# Mutating a minibinder against an Actinomycetes transcriptional regulator

Target, a transcriptional regulator from Actinomycetes (possibly a single domain): MASARQISGPCQAWPEDGAFIREVLDRIGDKWTVLVVSTLSAGVLRYSDLQASIPGISQRMLTQTLKHLERDGLISRTAYAEVPPRVEYELTDLGRSLLEAVSAMADWAATHHREIAGNRAVSERTGVGRGRASAGAARE

Starting minibinder: MSPRQRRRIRAIARLYRLLARLERTEDPDERAEILEEISDLFSEPTDPEERRILRQNAYLYFFFGASDDDDEAILEIARR

Computed backbone of the complex, before any changes:
């Protein structure tokens, strides 16, 4: 296990890693990317299924999003020789791991948003740094 | 496409439509009706995996696809 850290030592000499990582993070924050990946968690889908499932997504945006996802290996595209041809999309293992990471962030936010809102409301009513007005509740 | 997969896709599409309507609705009575429809949607699955997928999609839509209230909360956290 210690040798894994030695392997990452040369990465500090590769300034392109930071730019690439930022590009990946920017894509994750894209609304349509997240919604397409999230919809594919239901299983294997056709283009028309994706477009019908995501309100407001244009054909241009869906096509562009799918192209980017496939290029990055987050989804796979399979074309079946039928009449008319059937094309299906599916998350890859990498795409599923991305969905898991994004879902963990969303779960954290959903779990803690009321606490954060409450802390914010106390700060605004009682002045910053004195949210101890409910000391009795804090002892429970 | 399997019948189970078709049900999941339809459920996700219904969820997204209801969430998008909720974002655009200011009337408290209409909002309450929409929230009740969303609650019913989560009560319909007999398949535990379908319920998990719906929850996951709701959270992701809420935090990455939804509008102002959630974006505002995230921005406020970042500012602190």
């Amino acid at each position: 296990m210690a040798s894994a850290r030695q392997i990452s030592g040369p990465c500090q000499a590769w300034p392109e890693d930071g730019a690439f990582i930022r590009e990946v993070l920017d894509r994750i924050g894209d609304k349509w990317t997240v919604l397409v990946v999230s919809t594919l968690s239901a299983g294997v889908l056709r283009y028309s299924d994706l477009q019908a499932s995501i309100p407001g997504i244009s054909q241009r945006m869906l096509t562009q999003t799918l192209k980017h996802l496939e290029r990055d290996g987050l989804i796979s595209r399979t074309a079946y020789a039928e009449v008319p041809p059937r094309v299906e999309y599916e998350l890859t293992d990498l795409g599923r791991s991305l969905l898991e990471a994004v879902s963990a962030m969303a779960d954290w936010a959903a779990t803690h948003h009321r606490e954060i809102a409450g802390n914010r409301a106390v700060s605004e009513r009682t002045g910053v740094g004195r949210g101890r007005a409910s000391a009795g509740a804090a002892r429970e | 496409m399997s019948p189970r997969q078709r049900r999941r896709i339809r459920a996700i599409a219904r969820l997204y439509r209801l969430l998008a309507r909720l974002e655009r609705t200011e009337d408290p009575d209409e909002r309450a009706e929409i929230l009740e429809e969303i609650s019913d949607l989560f009560s319909e699955p007999t398949d535990p995996e379908e319920r998990r997928i719906l929850r996951q999609n709701a959270y992701l839509y809420f935090f990455f696809g939804a509008s102002d209230d959630d974006d505002e909360a995230i921005l406020e956290i970042a500012r602190r």

All structures and binding outcomes here were computed, and none came from an assay.

## 1. Tyr16Trp and Glu76Phe

The first variant placed new aromatic side chains in the binder's helices 1 and 4. The starting design, which served as the current lead, had no reliable pose, so neither original residue had known partners. In silico, the variant's affinity declined. Its pose was also uncertain, leaving no structural explanation.

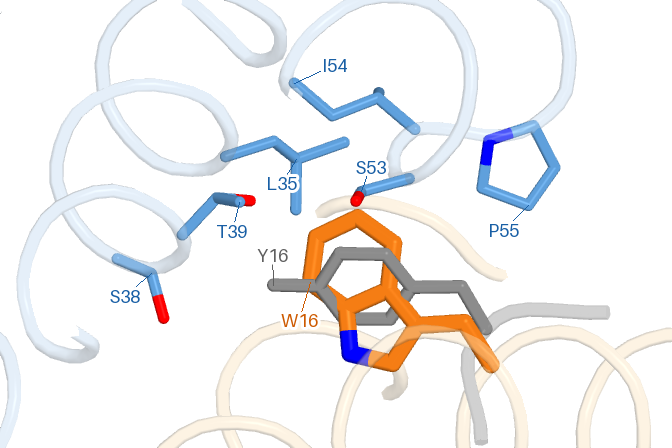
Tyr16Trp, with the old side chain in gray, the new one in orange and target residues including Thr39, Ser53 and Pro55 in blue. Only one of the repeated predictions is pictured each time, with dashes for its possible hydrogen bonds; some don't hold up in repeat predictions, and the text doesn't count them.

## 2. Leu60Lys and Gly65Asn

These mutations put a charge on the binder's helix 3 and replaced a loop glycine, again with no known contacts to go on. For this variant, predicted affinity fell relative to the current lead. No dependable pose emerged. Losing a hydrophobic side chain or glycine's flexibility could each have been responsible.

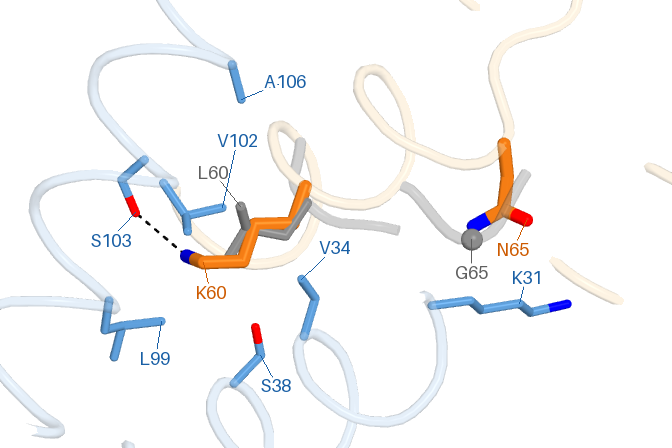
Leu60Lys and Gly65Asn, with target residues including Lys31, Val34 and Val102.

## 3. Tyr16Pro and Tyr59Asp

Binder tyrosines in helices 1 and 3, their partners unknown, were replaced together. Next to the current lead, the variant was predicted to bind worse. Its placement remained unresolved, though proline lacks the backbone NH needed for helical hydrogen bonding and may have distorted helix 1.

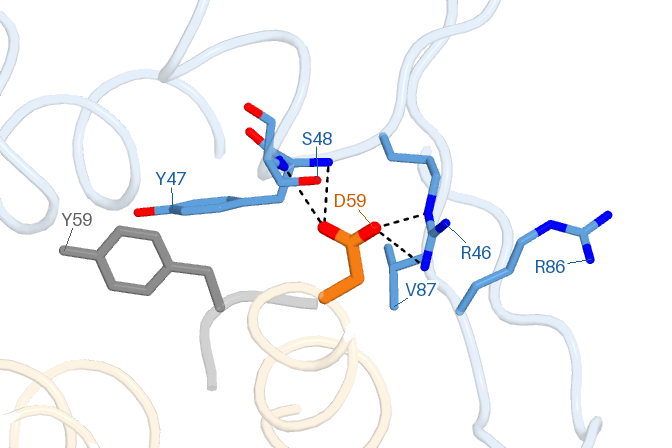
Tyr59Asp, with the old binder laid onto the new pose beside target residues including Arg46, Tyr47 and Arg86.

## 4. Tyr16Gln and Arg17His

These mutations changed neighbors in the binder's helix 1, neither with established contacts. In silico, affinity improved, and the variant became the current lead.

A credible pose now appeared. Gln16 hydrogen-bonded to the target's Thr39 and Ser53 backbone, His17 bonded to the target's Ala52 backbone, and both rested against target Pro55. Side chains able to donate hydrogen bonds at this reach probably suited the exposed backbone, although the credit could not be divided between them.

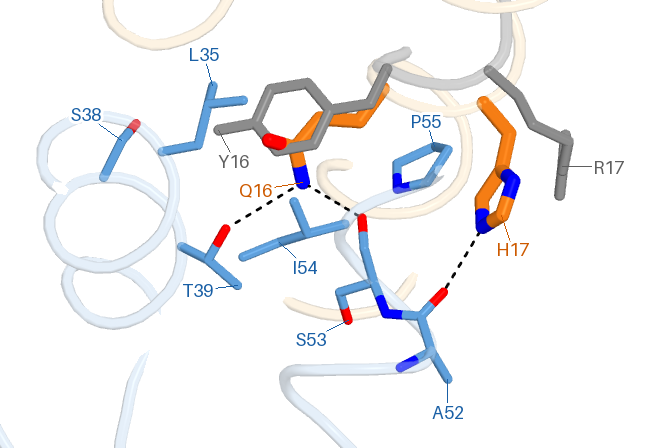
Tyr16Gln and Arg17His, with target residues including Thr39, Ala52, Ser53 and Pro55.

## 5. Ile12Gln

Binder Ile12, a turn earlier in helix 1, lay against the target's Thr39. For the Ile12Gln variant, predicted affinity fell relative to the current lead. The pose became unreliable again, suggesting that a nonpolar contact here helped seat the helix and that a polar amide was a poor substitute.

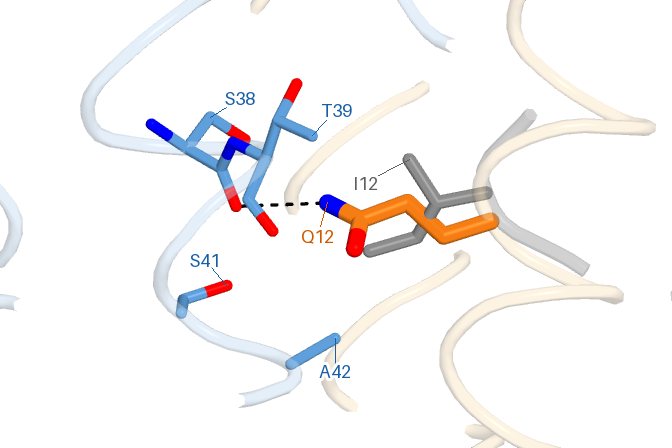
Ile12Gln, with target Ser38, Thr39, Ser41 and Ala42.

## 6. Leu75Ile

In the binder's helix 4, Leu75 met the target's Ala110 and His113. Next to the current lead, the Leu75Ile variant was predicted to bind better, and it was carried forward. Isoleucine kept the same partners, while binder Tyr61 lost touch with target Leu35. The contacts did not explain the gain, though isoleucine's shape may have fitted more closely.

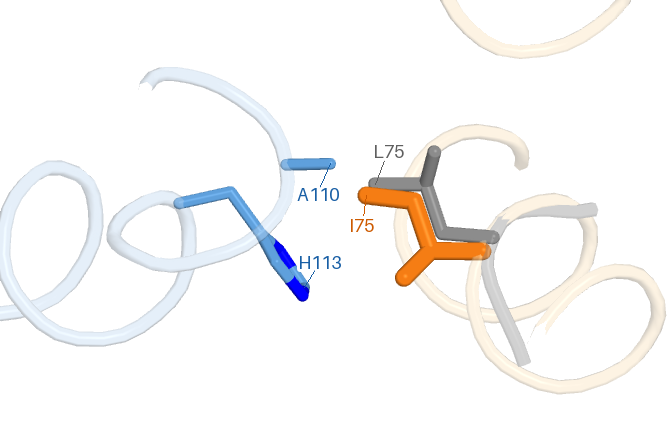
Leu75Ile, with target Ala110 and His113.

## 7. Gln5Ser, Gln56Met and Glu72Arg

Binder Gln5, in helix 1, grazed the target's Ala42 and Gly43. Gln56, in helix 3, touched target Leu99 and hydrogen-bonded to Ser103. Glu72, in helix 4, met target His113 and formed a salt bridge with Arg114. In silico, the variant's affinity declined relative to the current lead.

Ser5 only brushed target Ala42. Met56 and Arg72 stayed against the target but lost the hydrogen bond and salt bridge, respectively. Binder Ile12 and Gln16 also lost interactions, and together these losses probably outweighed new contacts from Tyr59 and Phe64.

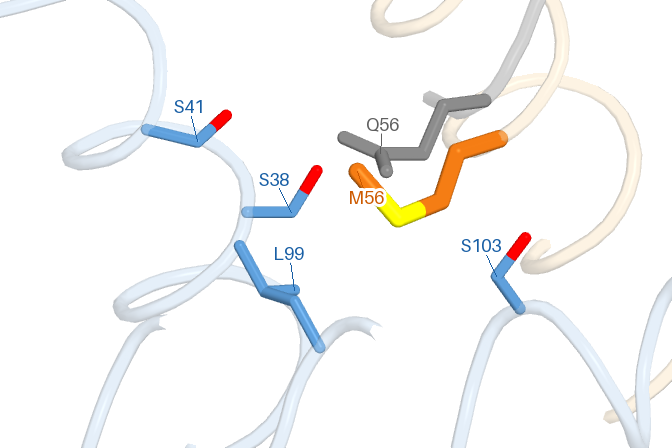
Gln56Met, with target Ser38, Ser41, Leu99 and Ser103.

## 8. Gln5Leu and Leu60Glu

Binder Gln5 made only glancing contact, whereas Leu60 sat against the target's Val34, Val102 and Ala106. For this variant, predicted affinity fell sharply relative to the current lead. No trustworthy pose remained. The likelier culprit was Glu60, since burying a carboxylate among nonpolar groups strips away its water without supplying a partner.

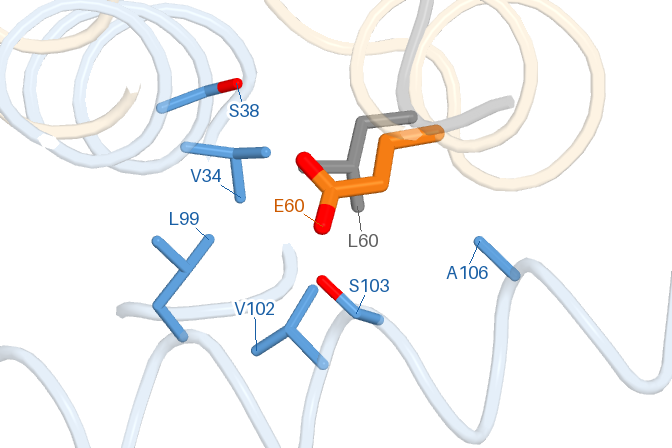
Leu60Glu, with the variant laid onto the earlier design's pose beside target residues including Val34, Val102 and Ala106.

## 9. Gln5Glu and His17Gln

Binder Gln5 skimmed target Ala42 and Gly43, while His17 bonded to the target's Ala52 backbone and touched Pro55. Next to the current lead, the variant was predicted to bind about equally well, and it was not kept.

Glu5 settled against target Gly43, and binder Tyr61 regained target Leu35. Gln17 still touched target Pro55 but made no hydrogen bond. The gains and the loss may have canceled.

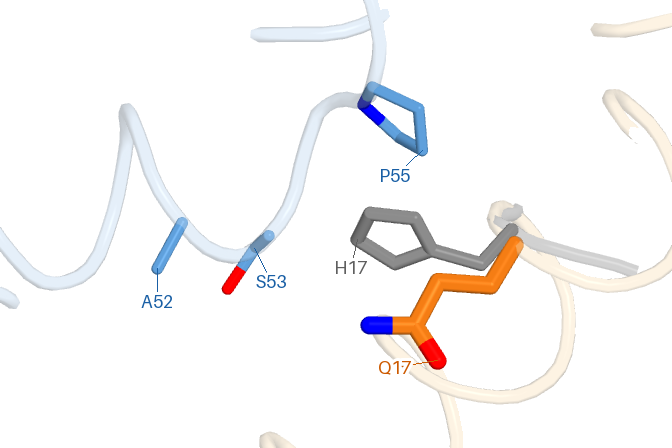
His17Gln, with target Ala52, Ser53 and Pro55.

## 10. Leu60Ser, Phe64Ala and Ile75Val

Each mutation shrank a hydrophobic binder residue. Leu60 had covered target Val34, Val102 and Ala106; Phe64, also in helix 3, target Ile28, Gly29, Lys31 and Val34; and Ile75, target Ala110 and His113. In silico, affinity declined relative to the current lead.

Ser60 hardly reached the target, Ala64 kept only target Lys31 and Val34, and Val75 only target Ala110. Binder Gln16 and Gln56 also lost hydrogen bonds. New polar contacts elsewhere apparently could not make up for the looser packing.

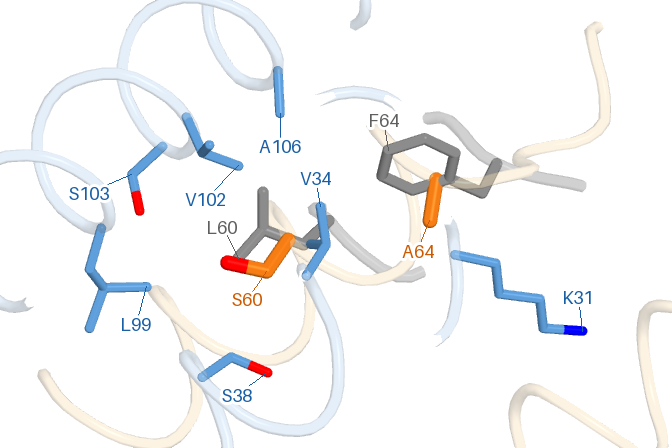
Leu60Ser and Phe64Ala, with target residues including Lys31, Val34, Val102 and Ala106.

## 11. Gln16Trp and Asn57Leu

Binder Gln16 hydrogen-bonded to the target's Thr39 and Ser53, and Asn57, in helix 3, to target Ser38. For this variant, predicted affinity dropped steeply relative to the current lead. The pose could no longer be placed with confidence. Replacing both amides with hydrophobic bulk probably left the target's polar groups unsatisfied.

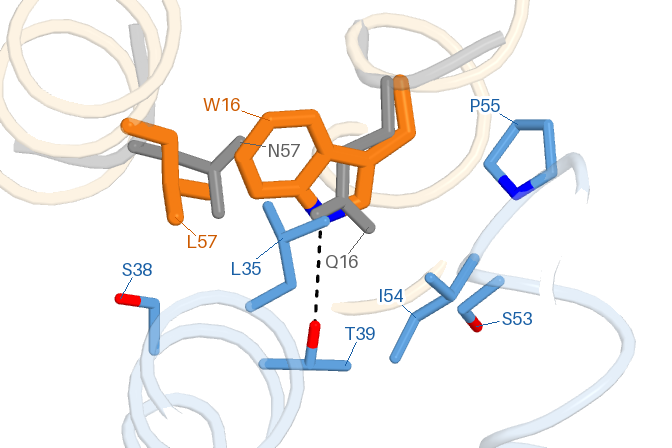
Gln16Trp and Asn57Leu, with target residues including Ser38, Thr39 and Ser53.

## 12. Glu72Ser

Binder Glu72 rested on target His113 and paired with target Arg114. Next to the current lead, the Glu72Ser variant was predicted to bind about as well, and the lead was unchanged. Serine lost the salt bridge and only grazed target His113. The ion pair therefore seemed dispensable, as is common when water competes for both charges.

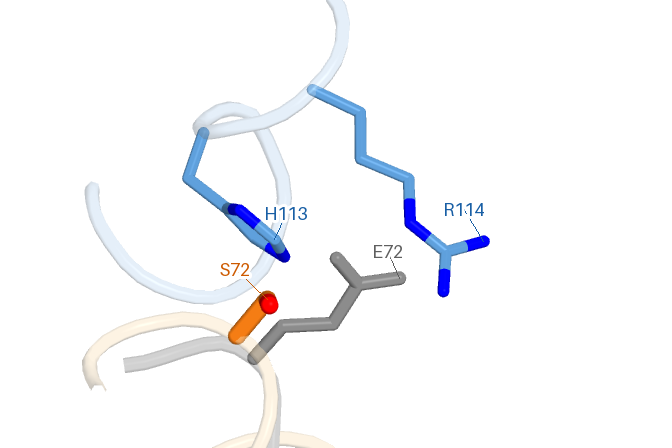
Glu72Ser, with target His113 and Arg114.

## 13. Gln5Tyr, Gln56Ile and Phe63Ile

Besides binder Gln5 near target Gly43 and Gln56 at target Leu99 and Ser103, this variant changed Phe63, whose ring extended from helix 3 onto the target's Met105, Ala106 and Ala109. In silico, affinity declined greatly relative to the current lead.

Tyr5 lay against target Gly43, but Ile56 touched only target Ser103, without a hydrogen bond, and Ile63 made no lasting contact. Binder Gln16 also lost its backbone partner. The shorter reach at position 63 plausibly contributed, though it was not tested alone.

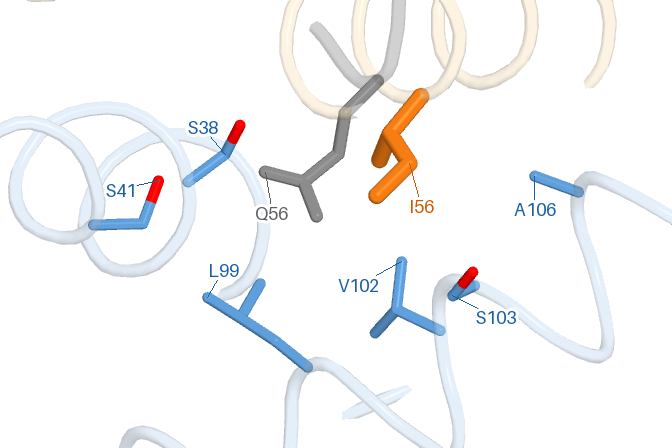
Gln56Ile, with target residues including Leu99, Val102 and Ser103.

## 14. Asp68Glu and Asp71Tyr

In the binder's helix 4, Asp68 just brushed target Arg120, and Asp71 had no consistent partner. For this variant, predicted affinity rose, making it the current lead.

Glu68 had no stable contact, but Tyr71 hydrogen-bonded to the target's Ala110 backbone and leaned on His113. Binder Tyr61 also recovered target Leu35. Tyrosine, offering both a ring and a hydroxyl, was the likelier contributor because it extended the interface.

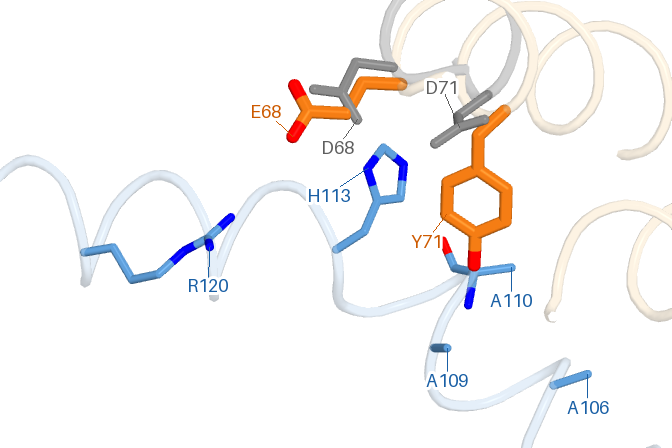
Asp71Tyr and Asp68Glu, with target residues including Ala110, His113 and Arg120.

## 15. Gln56Arg

Binder Gln56 lay against target Leu99 and Ser103, hydrogen-bonding to the latter. Next to the current lead, the Gln56Arg variant was predicted to bind worse. Arginine touched the same residues but bonded to target Ser41 instead. Together with the methionine and isoleucine variants, this suggested that the site favored a neutral amide able to bond to target Ser103.

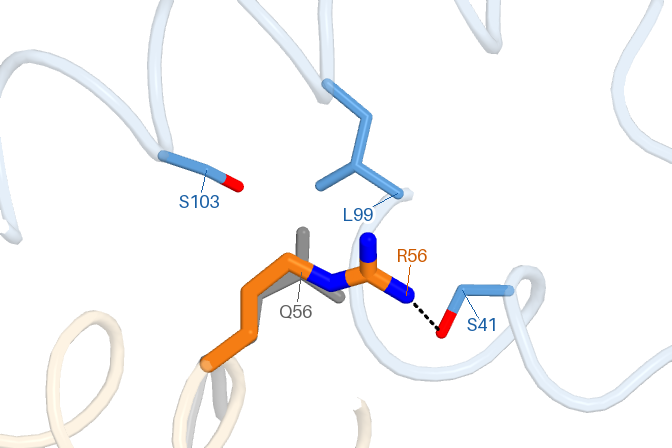
Gln56Arg, with target Ser41, Leu99 and Ser103.

## 16. Tyr59Lys, Phe62Met and Arg80Gln

Binder Tyr59, in helix 3, touched target Asp107 and Ala110, while nearby Phe62 and terminal Arg80 had no regular partners. In silico, affinity improved, and the variant became the current lead.

Lys59 formed a salt bridge with target Asp107, while Met62 and Gln80 stayed out of contact. Other interactions shifted: binder Ile53 gained target Ala42, for example, and binder Glu76 lost its salt bridge to target Arg114. The new charge pairing was a plausible, though unisolated, cause.

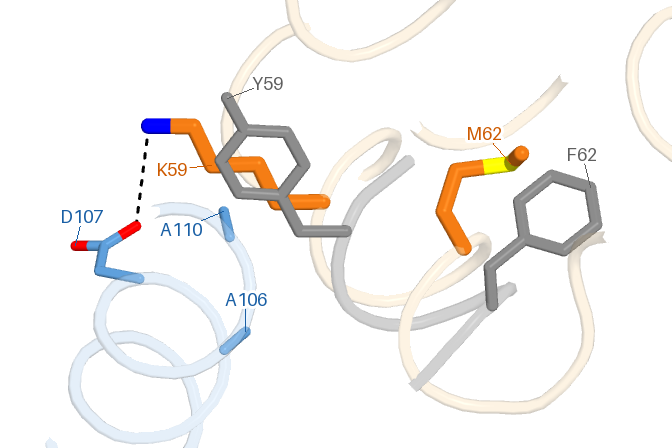
Tyr59Lys and Phe62Met, with target Ala106, Asp107 and Ala110.

## 17. Ala13Val, Arg52Glu and Leu60Ile

Binder Ala13, in helix 1, touched target Ser53. In helix 3, Arg52 just reached target Glu100, and Leu60 met target Val34 and Val102. For this variant, predicted affinity fell far below that of the current lead.

Val13 kept its partner, Glu52 had none, and Ile60 lost target Val34. Binder Gln16, Ile53 and Gln56 also shed contacts, although Ile12 and Asn57 gained some. Repulsion from target Glu100 or a poorer fit of the β-branched side chains could have been responsible.

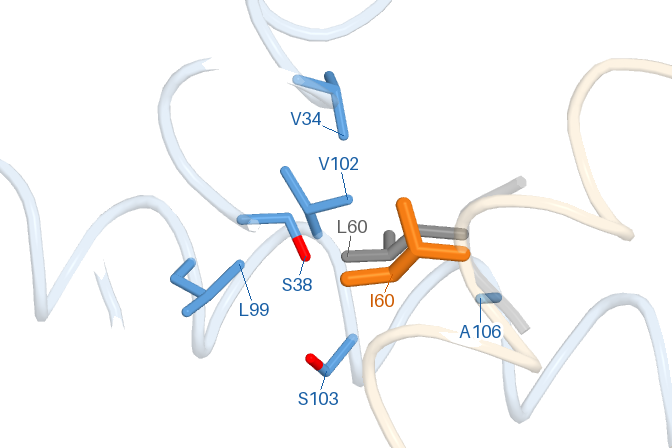
Leu60Ile, with target residues including Val34, Val102 and Ala106.

## 18. Gln16Phe, Gln56Arg and Tyr71Asp

All these binder residues made hydrogen bonds to the target: Gln16 to Thr39 and Ser53, Gln56 to Ser103, and Tyr71 to Ala110. Next to the current lead, the variant was predicted to bind much worse.

Those bonds all disappeared. Phe16 lay on target Leu35 and Pro55, Arg56 kept only target Leu99, and Asp71 lost contact. Binder Arg79 also came close to the like-charged target Arg114. Gln56Arg had been unfavorable alone, and the other losses probably compounded it.

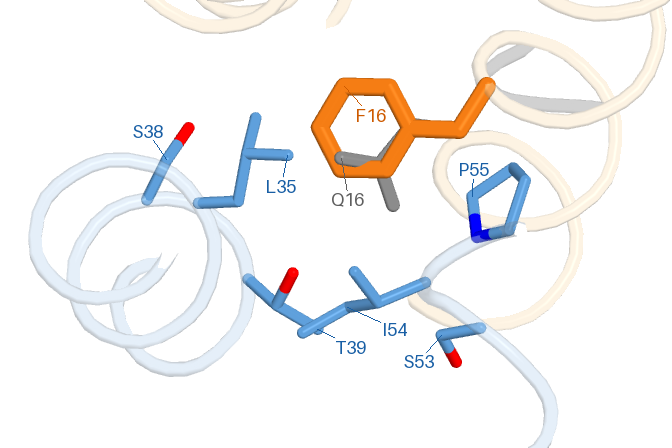
Gln16Phe, with target residues including Leu35, Thr39, Ser53 and Pro55.

## 19. Gln5Glu and Arg79Asp

Binder Gln5 still only skimmed target Ala42 and Gly43, and Arg79, in helix 4, had no persistent contact. In silico, affinity improved over the current lead, and both mutations were kept.

Glu5 rested on target Gly43 and hydrogen-bonded to the target's Val44 backbone, while binder Lys59, Leu60 and Phe63 gained contacts. Asp79 had no direct partner but may have eased repulsion from target Arg114. Gln5Glu had been neutral alongside His17Gln, so its own share remained uncertain.

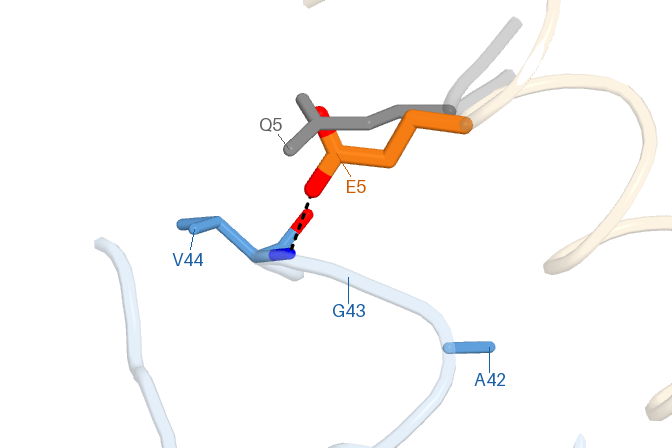
Gln5Glu, with target Ala42, Gly43 and Val44.

## The final design

Variant 19 was the best overall, with a confidently modelled interface and far better predicted binding than the start. It carried Gln5Glu, Tyr16Gln, Arg17His, Tyr59Lys, Phe62Met, Asp68Glu, Asp71Tyr, Leu75Ile, Arg79Asp and Arg80Gln.

Final sequence: MSPRERRRIRAIARLQHLLARLERTEDPDERAEILEEISDLFSEPTDPEERRILRQNAKLYMFFGASEDDYEAIIEIADQ

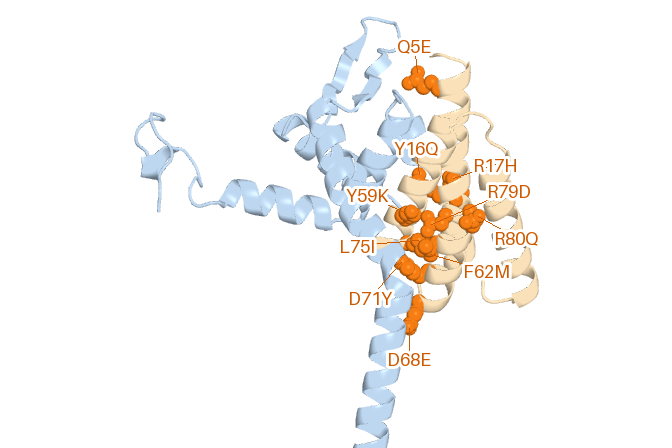
The final complex, with the target in pale blue, the binder in pale orange and side chains that differ from the start as orange spheres.

## What the predictions favored

At the center, the predictions favored large hydrophobic side chains on the binder's helix 3: Leu60, Phe63 and Phe64 covered the target surface around Val34, Val102, Met105 and Ala106. Polar residues bordered them, with binder Gln56 bonding to target Ser103, Asn57 to target Ser38, and Lys59 and Arg52 pairing with target Asp107 and Glu100.

On helix 1, they favored nonpolar Ile12 against target Thr39, flanked by hydrogen-bonding Glu5, Gln16 and His17, which all reached the target's backbone. On helix 4, they favored Tyr71 and Ile75 near target Ala110, while the Glu72 salt bridge appeared optional.

The clearest changes to avoid, each tested alone, were glutamine at binder position 12 and arginine at 56. Evidence from combined mutations also argued against charged, smaller or β-branched residues at 60, smaller side chains at 63 and 64, aromatics or proline at 16, and hydrophobic replacements for the amides at 56 and 57.